Side-chain changes in a nanobody modelled against a GH25 lysozyme

A tryptophan set in a helix was the most distinctive residue of the site studied here, a surface that also carried aliphatic side chains, asparagines and charged groups. The target was a GH25 family lysozyme from Selenomonadaceae, and the binder was a nanobody (VHH).

Target sequence: MFITHVNNAVAYNLPYGIYYYAHAATIDEAIDEANWVDMQIKTYLNGQNPPLGIWYDAEDKSMLKYNINVAYMIGNFINRLNELNYNYVGLYSSYNWLTNIIDLNLLADYVPIRTAQYYHENSFKLEYPNRICKIWQYTNCKQINNICLDCNIYYE

Starting binder sequence: EVQLVESGGGLVQAGGSLRLSCAASGSDSIVINSRWYRQAPGKQRELVASIFSDGNTNYVDSVKGRFTISRDNAENTLYLQMNSLKPEDTAVYYCWDFRYTDDLDEYWGQGTQVTVSS

The predicted pose of the binder on its target:
Amino acid sequence: MFITHVNNAVAYNLPYGIYYYAHAATIDEAIDEANWVDMQIKTYLNGQNPPLGIWYDAEDKSMLKYNINVAYMIGNFINRLNELNYNYVGLYSSYNWLTNIIDLNLLADYVPIRTAQYYHENSFKLEYPNRICKIWQYTNCKQINNICLDCNIYYE
Amino acid sequence: EVQLVESGGGLVQAGGSLRLSCAASGSDSIVINSRWYRQAPGKQRELVASIFSDGNTNYVDSVKGRFTISRDNAENTLYLQMNSLKPEDTAVYYCWDFRYTDDLDEYWGQGTQVTVSS
């Protein structure tokens, strides 16, 4: 539950990042998703920038249904949040999407990229030790007041 | 089922040109990304060029300005125009498609040999 997980992280002064599970299949939809994330931060996080960033989780095949280059949705989501003064905004995706679907050459070089655990099973783990949202992985759903903190905050 | 068949390979002298074709059959599906790969004897398969559904293309540095990837959606065919060929371009060339069918899947062709003589 997004609201409960975030409120507990703030209450215990823990660093946190947020992930937004993307469904945008057009540029306008990606901008709408960015505006929605901003509204959630203003509503539930008192307008505070998440210390560990905002991550556009681009891995759902619904993003492909109109055959628009996914990099445009990613870029426009990030740019919109940058316009709203969120400066730590990046791309989170699976290894398969990062290598085969997302045209990374269309994304600015400074856009941070993280992937969801795929390098645990191969050399990728050694190459990208800090690219997974890991701040609370070490706690493995560490319970604070019976709330489990993890890095899988999805907007369903 | 989607099947990819390459053609247009062969023997050519250095400085020459070849045009590779990759015809797809078996399904009406949306092509997300198409690529040419190549594999020289004793080496790993490497990316040569890619083209996304919006026409955006990417090339490995060693072929920029000499090779052109293109796609004819009406003919369901991917092309690689190879100009100013060098002996280092000698390899088996493979086409590759990433498609949205019922699932997101990749498809490989069987390969076509390109040999560039000095």

All structures and outcomes were computed rather than measured, with each effect inferred by comparing predicted interfaces. Residues were numbered sequentially along each chain, not by an antibody scheme. Each trial was made on the best design so far, beginning with a design that could not be placed on the target with confidence.

In the first trial, binding was evaluated for F52W in CDR2 together with F98I in CDR3, and the pair was predicted to help. The binder now took up a defined position, with its W52 resting against target N100, I101, I102 and D103, and its I98 against target I101. Tryptophan offers a broader ring than phenylalanine, while isoleucine is smaller and branches close to the backbone. Either could have improved the fit around target I101, but this trial did not separate them. Both changes were carried forward.

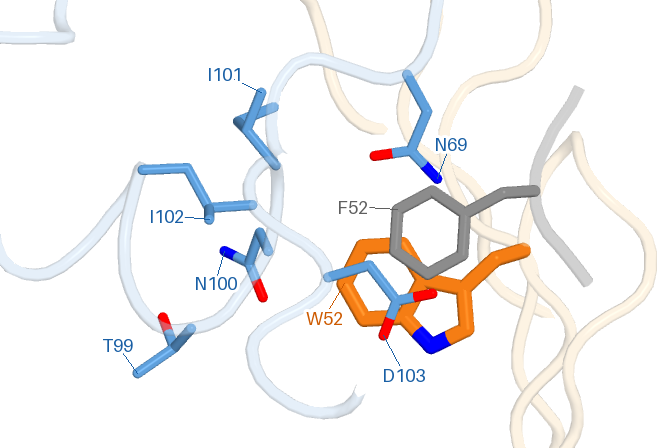
F52W, with the old side chain in gray, the new one in orange, and target residues including N100, I101, I102 and D103 in blue. Only one of the repeated predictions is pictured each time, with dashes for its possible hydrogen bonds; the discussion ignores those that don't recur across predictions.

In the second trial, Y100L in CDR3 was judged likely to benefit binding relative to the best design so far. The tyrosine had lain against target K61, L64 and K65, and the leucine kept K61 and L64 while giving up K65. Elsewhere, binder W52 gained a hydrogen bond to target D103, and binder D54 no longer sat close to the like charge of that residue. A compact aliphatic group may have suited target L64 and the hydrocarbon stem of K61, letting the rest of the binder settle more favorably. The change was kept.

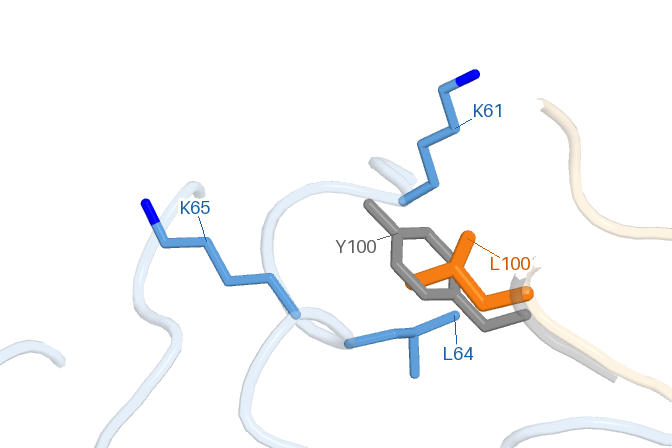
Y100L beside target K61, L64 and K65.

The third trial, N33G in CDR1, was of interest because it impaired predicted binding. The asparagine had formed a hydrogen bond to the backbone of target N100, whereas the glycine made no lasting contact with the target. Removing a side chain leaves empty space and frees the backbone, so the cost may have come from a looser loop as much as from the missing bond. The binder retained N33.

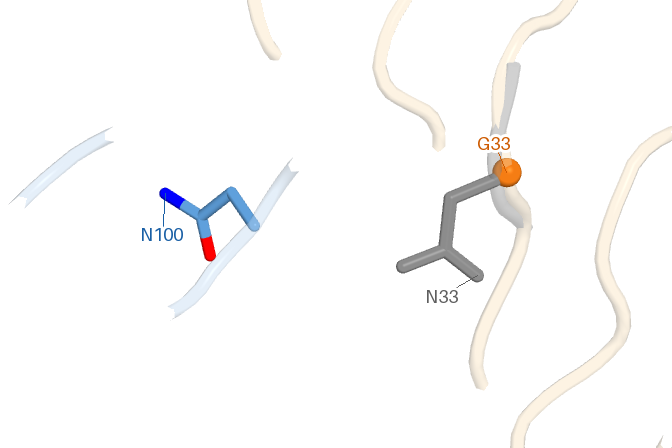
N33G beside target N100.

With I98R in CDR3, the fourth trial, affinity for the target was expected to fall sharply. The arginine still touched target I101, as the isoleucine had, and added packing against target N100 and a hydrogen bond to target N96. However, binder W52 lost its hydrogen bond to target D103, and binder D54 again approached that negative charge. A long, charged side chain was probably ill suited to the space beside target I101, and its extra contacts did not compensate. The change was discarded.

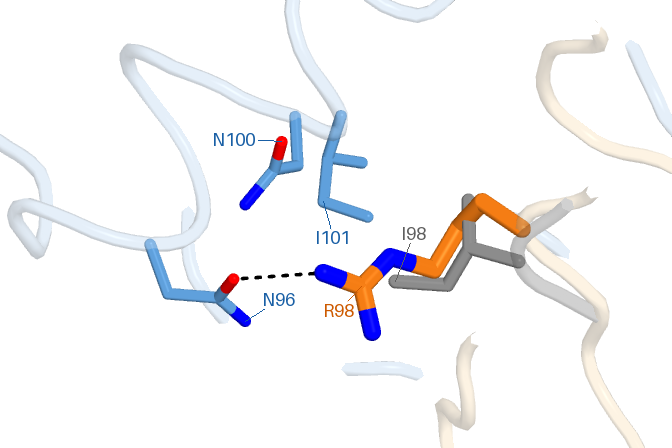
I98R with target N96, N100 and I101.

Once S53Y was introduced into CDR2 in the fifth trial, binding was expected to decrease relative to the best design so far. The serine's hydrogen bond to target N67 gave way to packing of the tyrosine against the same residue, and binder D54 lost its hydrogen bond to target Y72. This polar loop of the target seemed to accommodate a small hydroxyl side chain more readily than a bulky ring. The serine stayed.

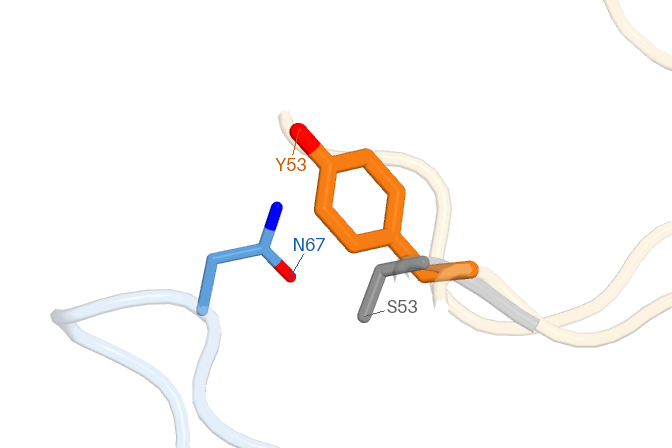
S53Y beside target N67.

After N33V in CDR1, the sixth trial, the modelled affinity was about the same. Valine could not reproduce the side-chain hydrogen bond to the backbone of target N100 and only grazed that residue. Binder W52 exchanged its packing against target N100, I101 and I102 for a hydrogen bond to the I101 backbone, while binder I98 gained contact with target N100. Set beside the glycine result, this suggested that the hydrogen bond from position 33 was dispensable if a side chain of suitable size remained. The change was not adopted.

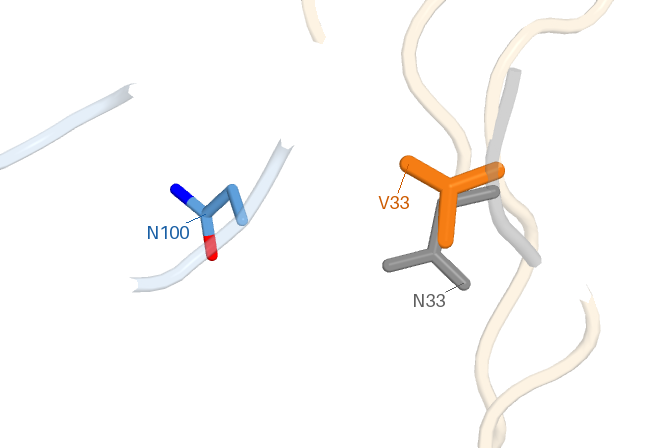
N33V beside target N100.

In the seventh trial, binding was evaluated for I98F and L104T, both in CDR3, which together were predicted to hurt it severely. Binder I98 had rested on target I101, and binder L104 on the hydrophobic group formed by target L64, I101 and the helical tryptophan, W97. After the changes, no reliable arrangement of the complex emerged. The ring may have crowded the interface, and the smaller, more polar threonine may have covered that group poorly, but the loss could not be assigned to either alone. Neither change was kept.

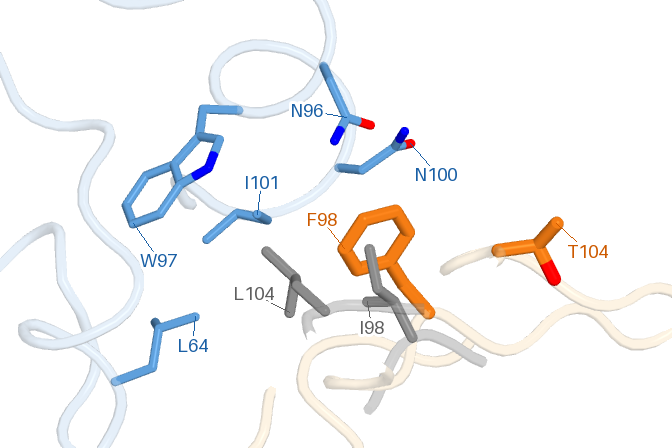
I98F and L104T with target L64, N96, W97, N100 and I101.

In the eighth trial, L100I in CDR3 was judged likely to be detrimental to binding. The leucine had reached both K61 and L64 of the target, while the isoleucine met only L64. As these side chains are isomers, the difference probably lay in shape, with leucine carrying its branch farther from the backbone, where it could meet the lysine. The binder kept L100.

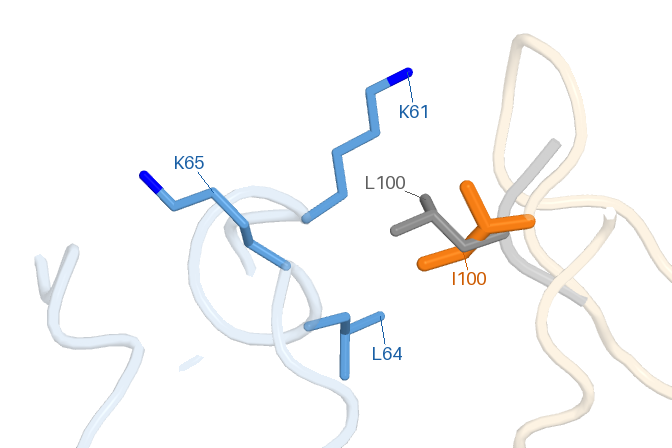
L100I with target K61, L64 and K65.

The ninth trial, D54S in CDR2, was of interest because it improved predicted binding. The aspartate had hydrogen-bonded to target N69 and Y72 and packed against N69. The serine held no persistent contact, and the hydrogen bond from binder N58 to target N105 also disappeared, so the contacts did not explain the gain. One possibility was that a neutral residue avoided the cost of stripping water from a carboxylate in the neighborhood of the acidic target D103. The change was carried forward.

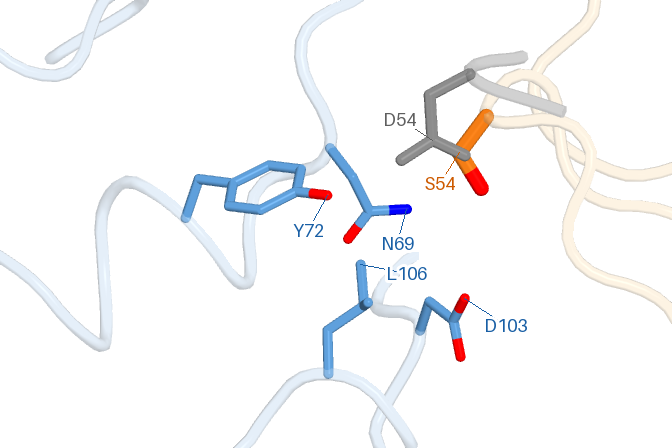
D54S with target N69, Y72, D103 and L106.

With I98F alone, the tenth trial, affinity was expected to drop steeply. The phenylalanine lay against target N100 as well as the I101 that isoleucine had touched, and binder N58 regained its hydrogen bond to target N105. These added contacts gave no account of the loss, although a rigid ring may have been too large for the position. The trial showed that restoring the starting residue was enough to damage predicted binding, which supported a role for F98I in the first trial and left the effect of L104T unresolved. The isoleucine was retained.

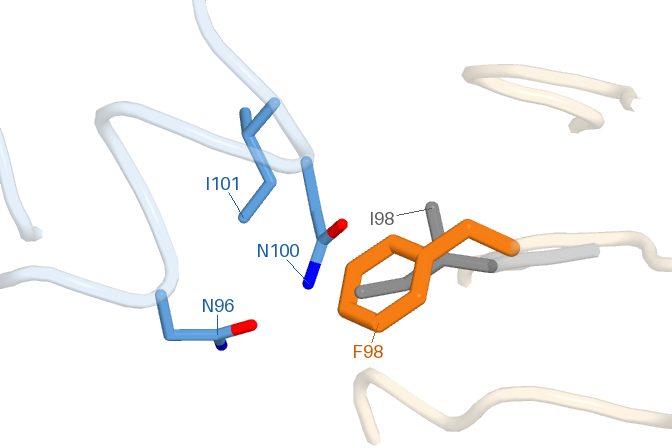
I98F with target N96, N100 and I101.

Once the eleventh trial had combined S53L in CDR2 with D103E in the binder's CDR3, binding was expected to fall far below that of the best design so far. The leucine packed against target N67 in place of the serine's hydrogen bond, the glutamate preserved the aspartate's salt bridge with target K61, and binder N58 again bonded to target N105. The exchange at position 53 resembled that seen with tyrosine, but the longer acid might also have strained the approach to the lysine. Their effects were not separated, and both were dropped.

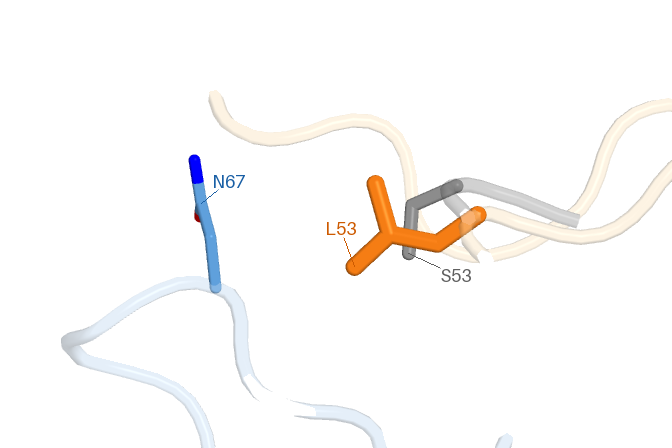
S53L beside target N67.

After N33T in CDR1, the twelfth trial, the computed affinity was higher. Threonine preserved the hydrogen bond to the backbone of target N100, and the surrounding contacts rearranged. The backbone of binder V31 bonded to target N67, binder S53 moved its hydrogen bond from target N67 to N69, and binder S54 bonded to target D103, while binder I32 left target I101. Threonine combines a valine-like shape with the ability to hydrogen-bond, which may explain why it surpassed both valine and asparagine. The change was kept.

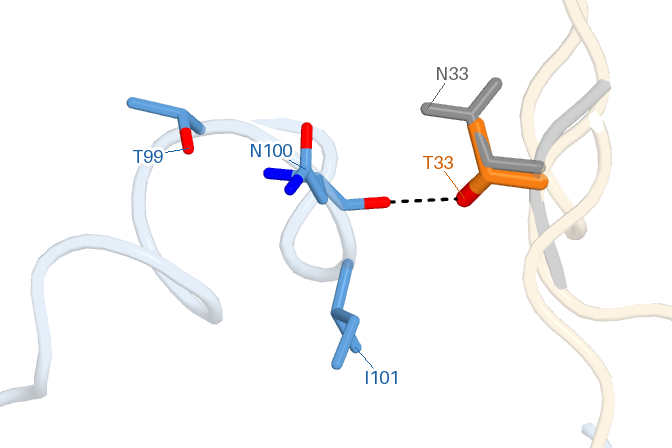
N33T with target T99, N100 and I101.

In the thirteenth trial, binding was evaluated for D105E in CDR3, which was predicted neither to help nor to hurt appreciably. Neither acid was in sustained contact with the target, so lengthening the side chain while keeping its charge presumably altered little at the interface. The aspartate stayed.

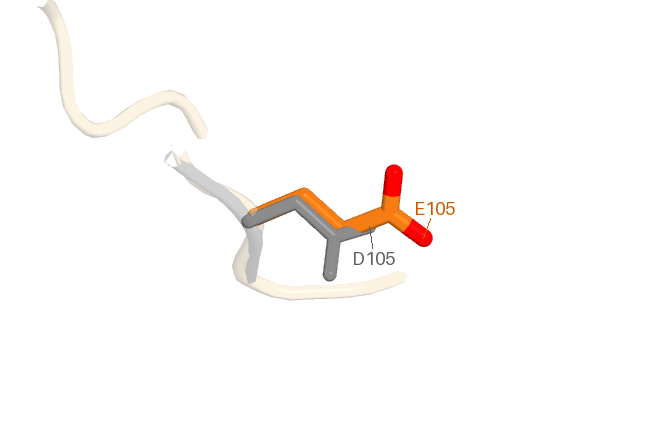
D105E in the binder, with no target residue near enough to be drawn.

In the fourteenth trial, W96N in CDR3 was judged likely to be highly detrimental to binding. The tryptophan had lain against target N100, and with asparagine in its place the binder could no longer be positioned with confidence. The large ring may have provided a surface for the target's amide and also supported the shape of CDR3, roles that a small polar residue would fill poorly. The change was rejected.

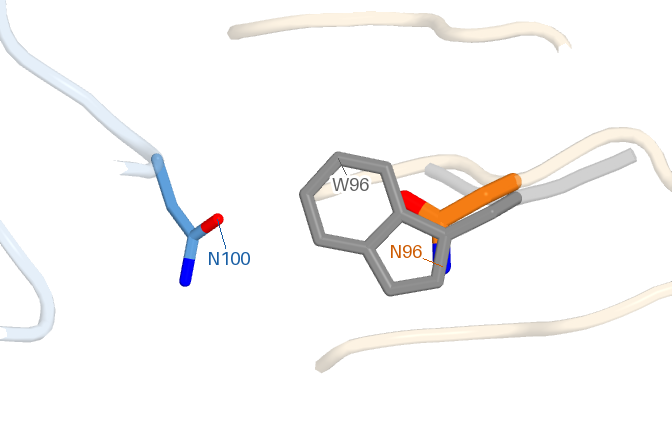
W96N beside target N100.

The fifteenth trial, I98L in CDR3, was of interest because it weakened predicted binding. Leucine packed against target N100 and I101, just as isoleucine did in the best design so far. Binder I32 recovered its contact with target I101, but binder W96 parted from target N100 and binder L100 from target K61. Moving the branch point may therefore have disturbed the neighboring residues of the loop. Together with the larger losses for arginine and phenylalanine, this suggested a close fit to isoleucine, which was retained.

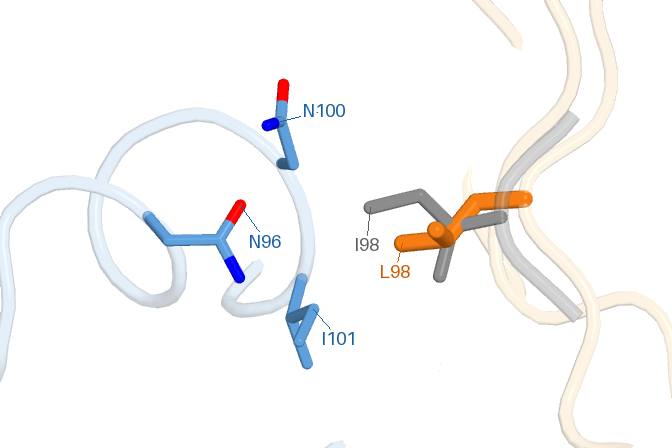
I98L with target N96, N100 and I101.

With W52R in CDR2, the sixteenth trial, affinity was expected to decrease greatly. The tryptophan had covered target N100 through D103. The arginine kept the packing against D103, hydrogen-bonded to target Y128 and to the backbone of target T99 and N100, and formed a salt bridge with target E127. Binder I32 gained contact with target I101, but binder V31, S53 and N58 lost their hydrogen bonds to target N67, N69 and N105, respectively. The new polar contacts apparently could not replace a broad ring over the target's isoleucines and the network around it. The tryptophan stayed.

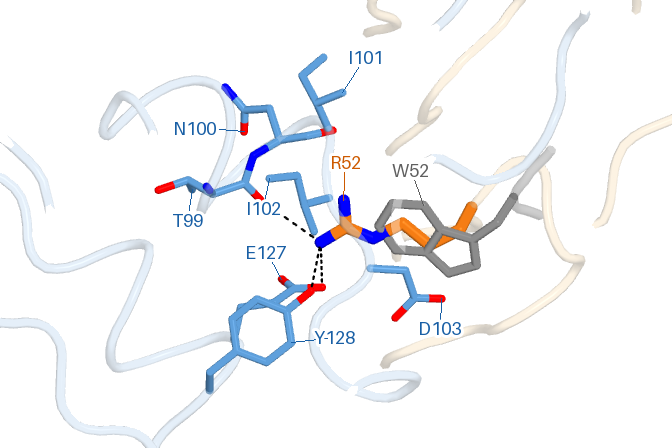
W52R with target T99, N100, I101, I102, D103, E127 and Y128.

The best design overall was that of the twelfth trial, carrying N33T, F52W, D54S, F98I and Y100L. Its predicted binding was far better than that of the starting design, and its interface was modelled with confidence.

Final binder sequence: EVQLVESGGGLVQAGGSLRLSCAASGSDSIVITSRWYRQAPGKQRELVASIWSSGNTNYVDSVKGRFTISRDNAENTLYLQMNSLKPEDTAVYYCWDIRLTDDLDEYWGQGTQVTVSS

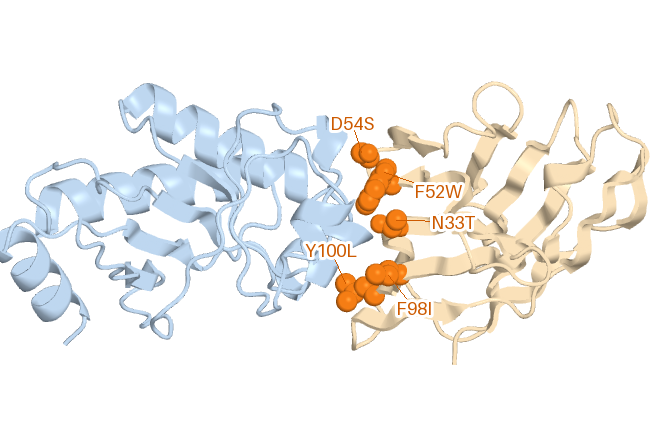
The whole final complex, with the target in pale blue, the binder in pale orange, and the side chains that differ from the start as orange spheres.

Taken together, the predictions favored a binder that covered target N100 and I101 with closely fitted, largely nonpolar side chains: tryptophan at binder positions 52 and 96, and isoleucine at 98. Beside target K61 and L64 they preferred leucine at binder position 100. Binder L104 lay against target L64, W97 and I101, binder D103 paired with target K61, and binder R35 bonded to target T99 and N100, although none of these was varied alone. Around this core, small hydroxyl side chains were favored, with threonine at binder position 33 facing the backbone of target N100 and serines at 53 and 54 facing target N69 and D103. In the binder, the predictions disfavored arginine at 52 or 98, phenylalanine or leucine at 98, asparagine at 96, tyrosine or isoleucine at 100, glycine at 33, bulk at 53 and aspartate at 54, even where such a residue offered additional contacts.